Interviewer: The binder covers a patch of helices, strands and loops on a DUF1007 family protein from Aurantimonadaceae.

The target sequence is: MMAGTGRAGSIVGVWLASAVPVLAHPHVFVDARMTIQGDGHGRLTGLTNVWAMDELFSASVIPDFDANANGKLDKTELAAVGEQVRKSIAEWSFYTFVKVQGEEVALLPPKTFQVEWDDRTGKLLFRFDMQLRKPINLTTTPVTLTAFDKTYFVAFDFPDAARFTLKGMPAACHHEMVAPTPDEAEKIWMDTLSKLSPDEAPPEDGINFSEALATRLEVDCRAPLLAKSQLRE

The starting design, an 84-residue minibinder, is: SADELREEIQELLEEVSPLIDRALEKAAENGDDNREEIVRIVFFAYIFFARKFERDEDDNEEELEAIAKLLKLMREFLEAFLES

Computed backbone of the complex, before any changes:
Amino acid sequence: MMAGTGRAGSIVGVWLASAVPVLAHPHVFVDARMTIQGDGHGRLTGLTNVWAMDELFSASVIPDFDANANGKLDKTELAAVGEQVRKSIAEWSFYTFVKVQGEEVALLPPKTFQVEWDDRTGKLLFRFDMQLRKPINLTTTPVTLTAFDKTYFVAFDFPDAARFTLKGMPAACHHEMVAPTPDEAEKIWMDTLSKLSPDEAPPEDGINFSEALATRLEVDCRAPLLAKSQLRE
Amino acid sequence: SADELREEIQELLEEVSPLIDRALEKAAENGDDNREEIVRIVFFAYIFFARKFERDEDDNEEELEAIAKLLKLMREFLEAFLES
Repeated sequence: MMAGTGRAGSIVGVWLASAVPVLAHPHVFVDARMTIQGDGHGRLTGLTNVWAMDELFSASVIPDFDANANGKLDKTELAAVGEQVRKSIAEWSFYTFVKVQGEEVALLPPKTFQVEWDDRTGKLLFRFDMQLRKPINLTTTPVTLTAFDKTYFVAFDFPDAARFTLKGMPAACHHEMVAPTPDEAEKIWMDTLSKLSPDEAPPEDGINFSEALATRLEVDCRAPLLAKSQLRE
Repeated sequence: SADELREEIQELLEEVSPLIDRALEKAAENGDDNREEIVRIVFFAYIFFARKFERDEDDNEEELEAIAKLLKLMREFLEAFLES
């Protein structure tokens, strides 16, 4: 892919050839999980993120933080990695957003940012909690949660609904993972980029593609209004 | 057929990849932030759907057709970008 290898046949070969950082804007892939925290009465109180960073990013961290050059990060070095990442992504709201009726609501910065190295996969693992400034009553309004980076550097992957867990919520609460389909991505492309001449830049006030492509979690604790066969339970 | 579409998508992925590399290089050399951003968007979308395609072996034809169309749009955009 990025390496321009000239090989016609192998996506695996392209990935290996592109292990060298891209000069312009390297991408980081995060295999993500999110736990939605409630108070037991249908209010959303916070969330927990668990991020497994891709192998290339994870390996790239070792030279900068491995003070004793043994090829591994000890507990102190992992804590230093965590502090650097925590500081670096704070200006991007930890790539985590909660919306009610299209308006973003405040998440507090995490108080702790746990870091581990998984020897089995070669990935850095981050775990951190974020509390809402004010709980949201999901019995009166649904909420949307997303993870994305508007600068297109970090890509979050939630491959299936098992990556989302509700805790501390009444049984009546339900959730739906919504990910854009290729059809929806094509429509966004046709509505925006296809209208540009070859020399034009994209509209400055246009849709942010990272947000548009982000997986969304819809959480709702309101009473059902329709027959159960027409609503996701 | 789904088999034909998967072959077409694989060929498009291999064709678009070097175009992205060249477009990123061109945008970086010129220091044009707006053009660099558009190429980053194309790259982000390419990787996103390449990973979904490689992961998911059981796709319906409608979804595969949309992926193929999107990759063709990326190819056309990148070719025009490189000629400008």

What is that surface like?

Designer: It mixes aromatic side chains, prolines and acidic residues, and the binder meets it mainly with its second and third helices. All structures and binding verdicts here come from computation, not from experiment.

Interviewer: Each round starts from the incumbent, the best design so far. The first substitution is Phe44Lys, in helix 2, where the ring rests against target Tyr152, Ala155, Ser210 and Leu213. What happens?

Designer: Predicted affinity is lower, and the binder can no longer be placed reliably. A charge probably suits this largely nonpolar site poorly.

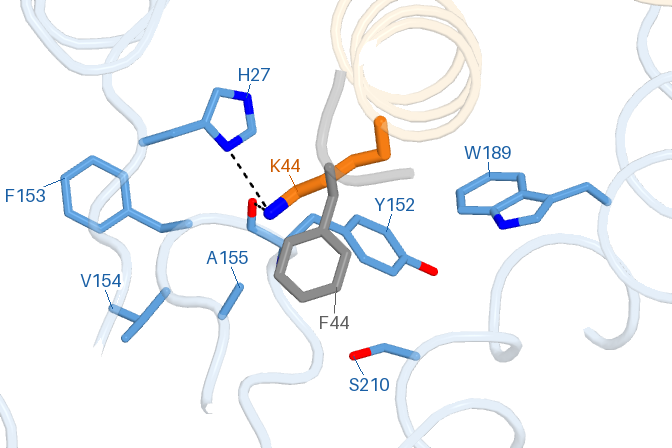
Phe44Lys near target Tyr152, Ala155 and Ser210, with the old side chain gray, the new one orange and target residues blue. Throughout, dashed lines are the polar contacts of just the one model drawn; the discussion ignores those that don't recur across predictions.

Interviewer: What about Leu13Phe, in helix 1, where the leucine has no consistent target partner?

Designer: The modelled interaction is about as strong as before. The binding position shifts and contacts form elsewhere, but the phenylalanine finds no partner either. The starting design stays.

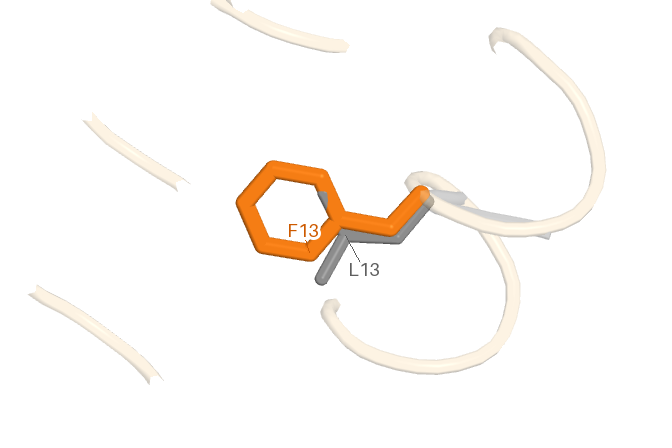
Leu13Phe, with the old binder overlaid on the new pose and no target residue near enough to draw.

Interviewer: Next is Ile41Ser + Lys69Gln. Ile41, in helix 2, touches target Tyr152 and Phe209; Lys69, in helix 3, touches target Glu186.

Designer: That pair underperforms in silico, and no dependable binding arrangement emerges. Losing a nonpolar side chain beside aromatic rings could explain it, as could losing a positive charge near an acid.

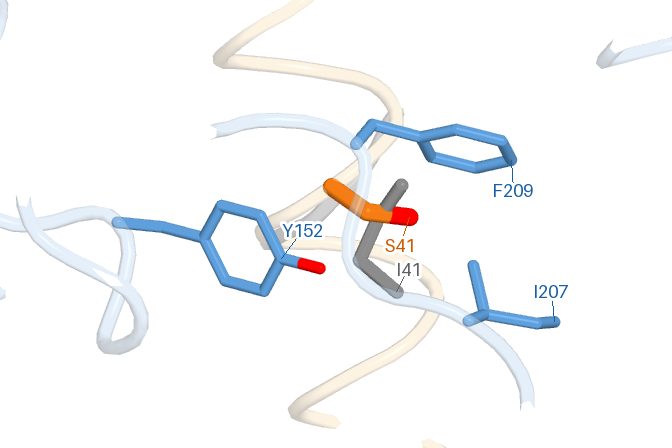
Ile41Ser with target Tyr152, Ile207 and Phe209.

Interviewer: And Ile47Leu + Leu73Asp? Ile47, in helix 2, meets target Phe29, while Leu73, in helix 3, meets target Trp189 and Met190.

Designer: Predicted affinity hardly moves, so neither is kept. Leu47 retains Phe29 and adds target His27. Asp73 retains Met190 but sits near the like-charged Glu186. The binder shifts, and gains elsewhere may offset that repulsion.

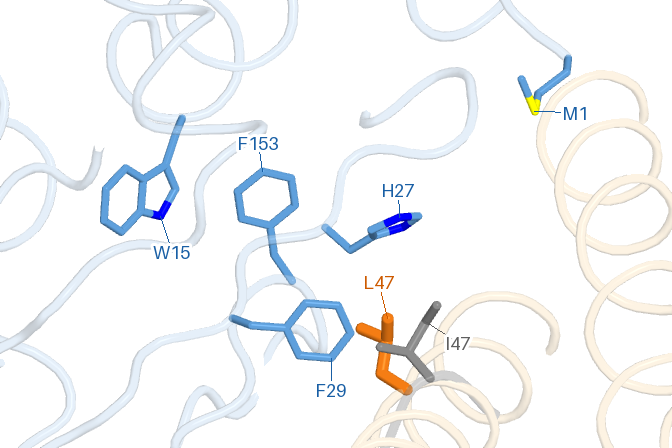
Ile47Leu with target Trp15, His27 and Phe29.

Interviewer: Glu54, in helix 2, only grazes target Trp15. How does Glu54Ala fare?

Designer: It performs on a par with the incumbent in silico and is left behind. The alanine touches target Ala19 in a shifted pose, but the glutamate apparently contributes little.

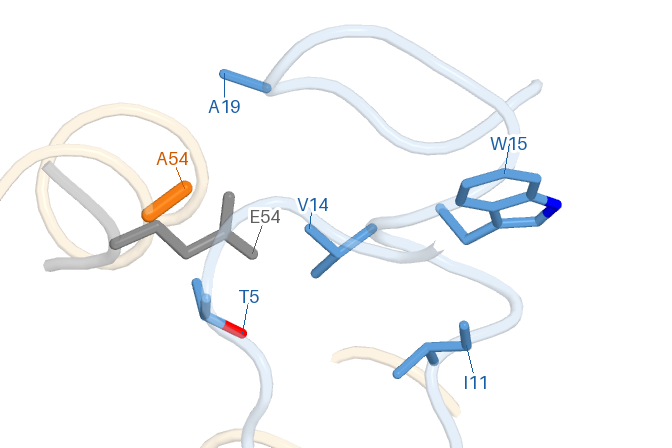
Glu54Ala with target Val14, Trp15 and Ala19.

Interviewer: Then comes Glu36Leu + Ile47Lys, both in helix 2. Glu36 has no regular target contact, and Ile47 lies against target Phe29.

Designer: The modelled interaction is essentially unchanged, as is the incumbent. The pose moves, Leu36 remains without a partner, and Lys47 still reaches Phe29, perhaps using its hydrocarbon stem in place of the isoleucine.

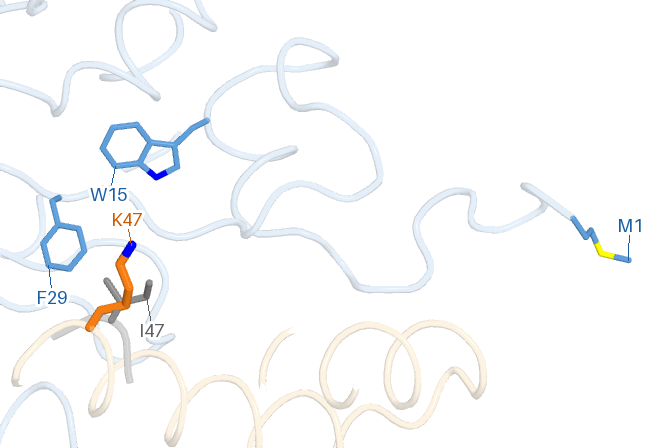
Ile47Lys with target Met1, Trp15 and Phe29.

Interviewer: What of Leu24Met + Phe48Trp? Leu24, in helix 1, makes no lasting target contact; Phe48, in helix 2, touches target Leu213.

Designer: This is expected to be a stronger binder, and it becomes the incumbent. In a shifted pose, Met24 reaches target Pro26 and His27, while Trp48 spans target Pro180, Pro182, Ala185 and Leu213. The larger ring plausibly fills that nonpolar surface better, though either substitution could be contributing.

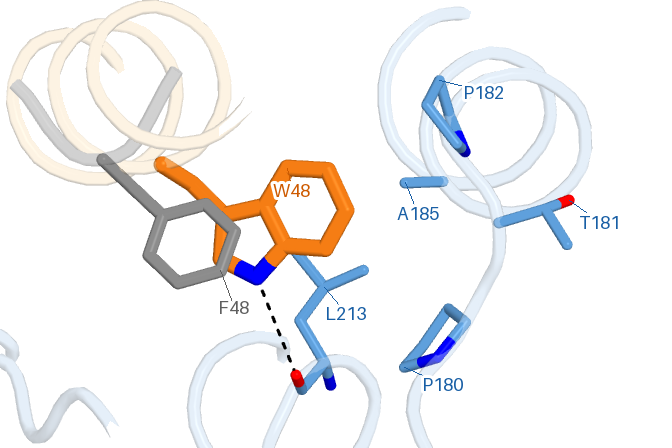
Phe48Trp with target Pro180, Pro182, Ala185 and Leu213.

Interviewer: In helix 3, Glu63 contacts target Pro182, and Lys69 now contacts target Met190. What does Glu63Leu + Lys69Arg do?

Designer: Predicted affinity stays level, and the pair is dropped. Leu63 keeps Pro182 and Arg69 forms a salt bridge with target Glu186, but binder Trp48 loses target Pro180 and Pro182. Gain and loss may cancel.

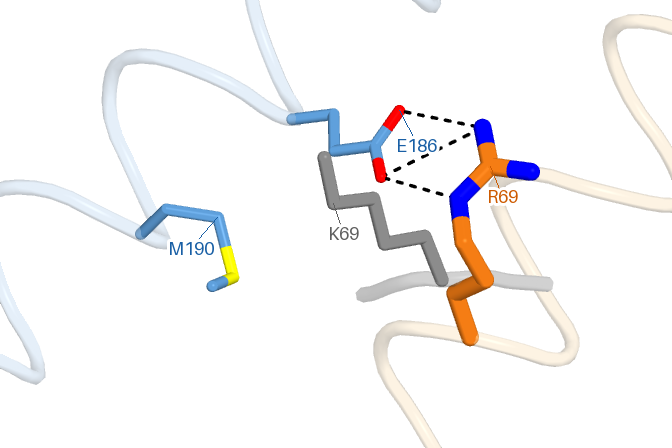
Lys69Arg with target Glu186 and Met190.

Interviewer: Consider Phe44Val + Glu63Lys. Phe44 covers target Tyr152, Ala155 and Ser210, and Glu63 sits by target Pro182.

Designer: The modelled interaction gets weaker. Lys63 still touches Pro182, but Val44 keeps only Tyr152. Valine is probably too short to replace the ring, although the charge reversal at 63 may matter too.

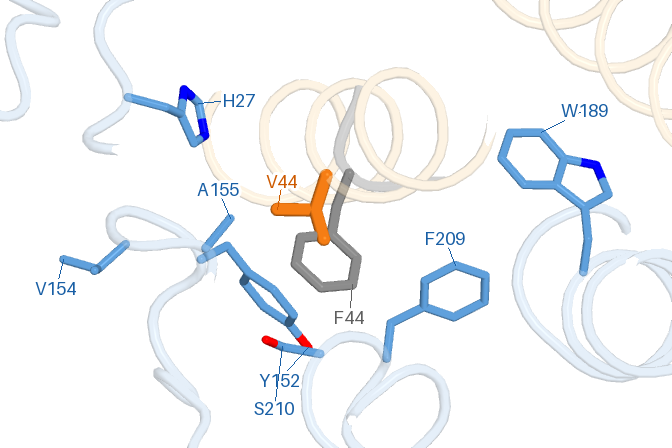
Phe44Val with target Tyr152, Ala155 and Ser210.

Interviewer: How about Arg55His + Leu70Phe? Arg55, in helix 2, forms a salt bridge with target Asp157 and touches Pro159. Leu70, in helix 3, leans on target Trp189.

Designer: The pair outperforms the incumbent in silico and replaces it. His55 hydrogen-bonds to Asp157 and keeps Pro159, while Phe70 contacts both Trp189 and target Glu186. A broad aromatic face may suit the tryptophan, but this round cannot divide the credit.

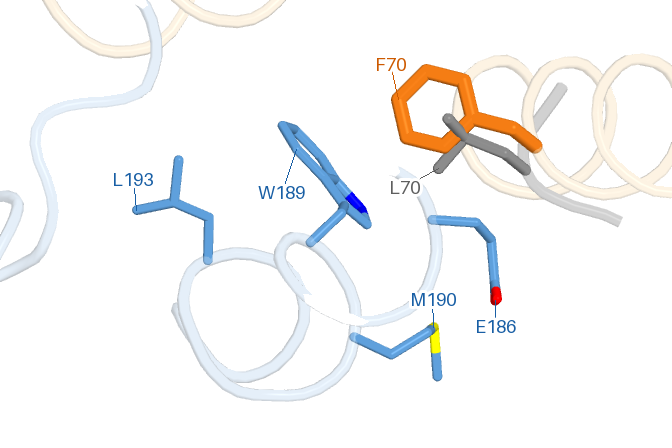
Leu70Phe with target Glu186, Trp189, Met190 and Leu193.

Interviewer: Now Trp48Tyr + His55Arg. Trp48 touches target Pro180, Pro182, Ala185 and Leu213, and hydrogen-bonds to the Leu213 backbone. His55 engages target Asp157 and Pro159.

Designer: Predicted affinity is much lower. Arg55 restores its salt bridge, but Tyr48 retains just the Leu213 contact, without the hydrogen bond. Binder Arg51 also loses a salt bridge to target Asp31. Reduced coverage at 48 is a likely factor, with the effect of 55 unresolved.

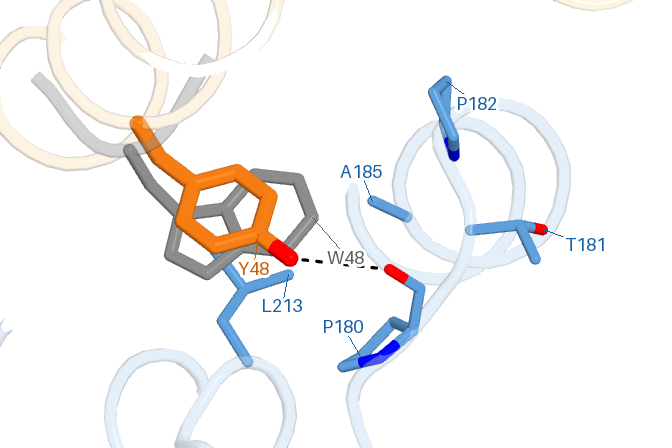
Trp48Tyr with target Pro180, Pro182, Ala185 and Leu213.

Interviewer: And Phe44Leu + Phe70Tyr? Phe44 lies against target Tyr152, Ala155, Ser210 and Leu213, and Phe70 against target Glu186 and Trp189.

Designer: This variant underperforms badly in silico. The binder shifts: Leu44 meets target Phe29, Tyr152 and Trp189, Tyr70 trades Trp189 for target Met190, and binder Trp48 loses Pro180 and Leu213. Either substitution could be responsible, though lysine, valine and leucine at 44 all appear in designs predicted to be weaker, suggesting that the ring helps seat the helix.

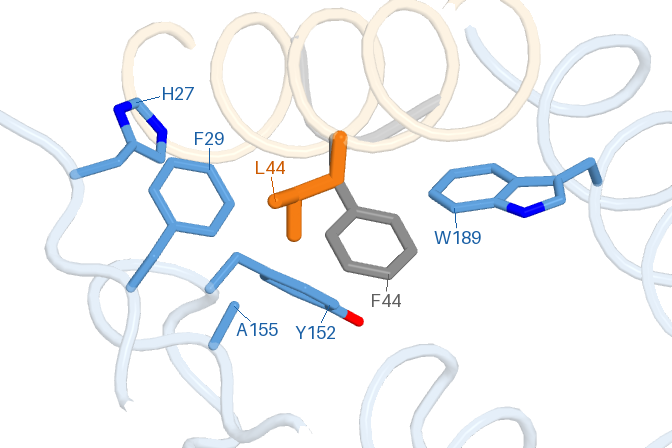
Phe44Leu near target Phe29, Tyr152 and Trp189, with the old binder overlaid on the new pose.

Interviewer: Val42, in helix 2, rests on target Trp189. What follows from Val42Thr?

Designer: The modelled interaction gets much stronger, making this the new incumbent. Threonine is about the size of valine and keeps the contact, while adding a hydrogen bond to Trp189. The pose shifts, and binder Asn34 gains hydrogen bonds to the backbone of target Ser197 and Glu200. The hydroxyl likely helps both directly and by resettling the helix, despite some contacts lost elsewhere.

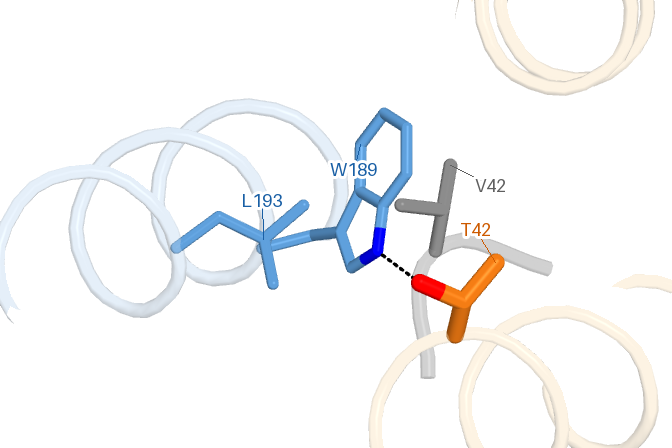
Val42Thr with target Trp189 and Leu193.

Interviewer: Next is Arg40Lys + Glu54Ile, both in helix 2. Arg40 touches target Tyr152, while Glu54 has no stable partner.

Designer: That is expected to be a far weaker binder. Lys40 contacts target Thr151 instead, and Ile54 engages nothing consistently. As the pose moves, binder Phe43 loses target His27, Phe44 loses target Ala155, and Lys69 loses a salt bridge to target Asp183. Arginine's flat end may suit the tyrosine better, but Ile54 cannot be ruled out.

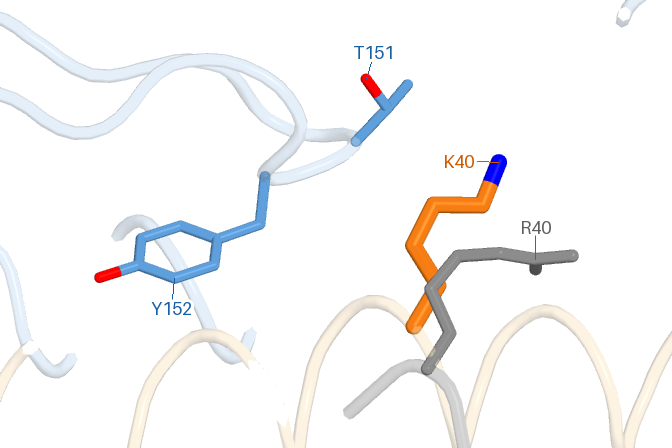
Arg40Lys with target Thr151 and Tyr152.

Interviewer: What about Trp48Tyr alone? The tryptophan still covers target Pro180, Pro182, Ala185 and Leu213, with its hydrogen bond to the Leu213 backbone.

Designer: Predicted affinity is lower, so Trp48 stays. Tyr48 keeps Ala185 and Leu213 and hydrogen-bonds to the Pro180 backbone, but gives up the nonpolar proline contacts and the bond to Leu213. This isolates the tryptophan's advantage over tyrosine, which probably comes from its larger ring and the placement of its NH.

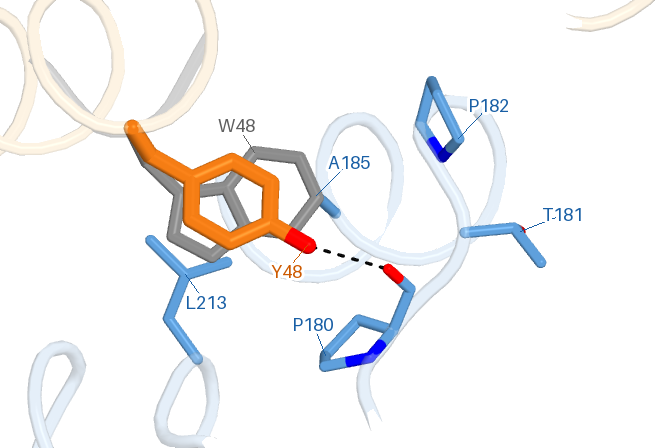
Trp48Tyr on its own, with target Pro180, Pro182, Ala185 and Leu213.

Interviewer: And Asp33Glu, in helix 2, where the aspartate has no persistent target contact?

Designer: The two versions perform alike in silico, and Asp33 remains. Glu33 also lacks a partner, so the extra length seems immaterial. Binder Met74 loses target Trp189, with no apparent cost.

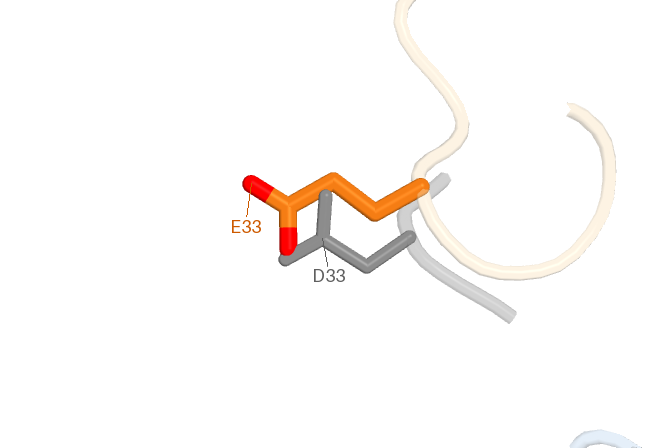
Asp33Glu, with no target residue close enough to show.

Interviewer: Which design is best overall?

Designer: The one carrying Leu24Met + Val42Thr + Phe48Trp + Arg55His + Leu70Phe. Its predicted affinity is far higher than the starting design's, and its interface is modelled with confidence.

Its sequence is: SADELREEIQELLEEVSPLIDRAMEKAAENGDDNREEIVRITFFAYIWFARKFEHDEDDNEEELEAIAKFLKLMREFLEAFLES

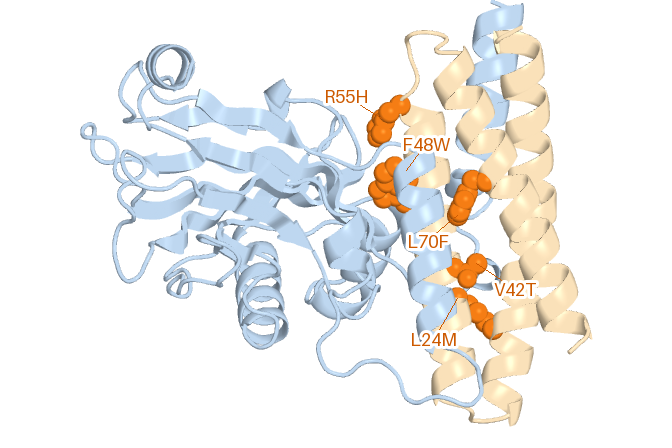
The whole final complex, with the target pale blue, the binder pale orange and side chains that differ from the start shown as orange spheres.

Interviewer: So what does this target want from a binder?

Designer: The predictions favor a mostly nonpolar face on helix 2, with well-placed hydrogen bonds. The clearest preferences are threonine at 42, bonding to target Trp189; tryptophan at 48, spanning target Pro180, Pro182, Ala185 and Leu213; and phenylalanine at 44, beside target Tyr152, Ala155 and Phe209. In the final model, binder Ala45, Phe70, Met74 and Phe77 also surround Trp189.

Around that core, binder Arg51 and His55 engage target Asp157, Lys69 pairs with target Asp183 and Glu186, and Asn34 bonds to the target's loop backbone. Support for binder Met24, Arg40, Ile41, His55 and Phe70 is less direct, because those positions only change in paired substitutions.

The predictions argue against a charged or smaller side chain at 44 and against tyrosine at 48, and suggest caution with serine at 41 or lysine at 40. Position 47 looks tolerant, and the substitutions tried at 13, 33 and 36, which lack steady target contacts, bring no predicted gain.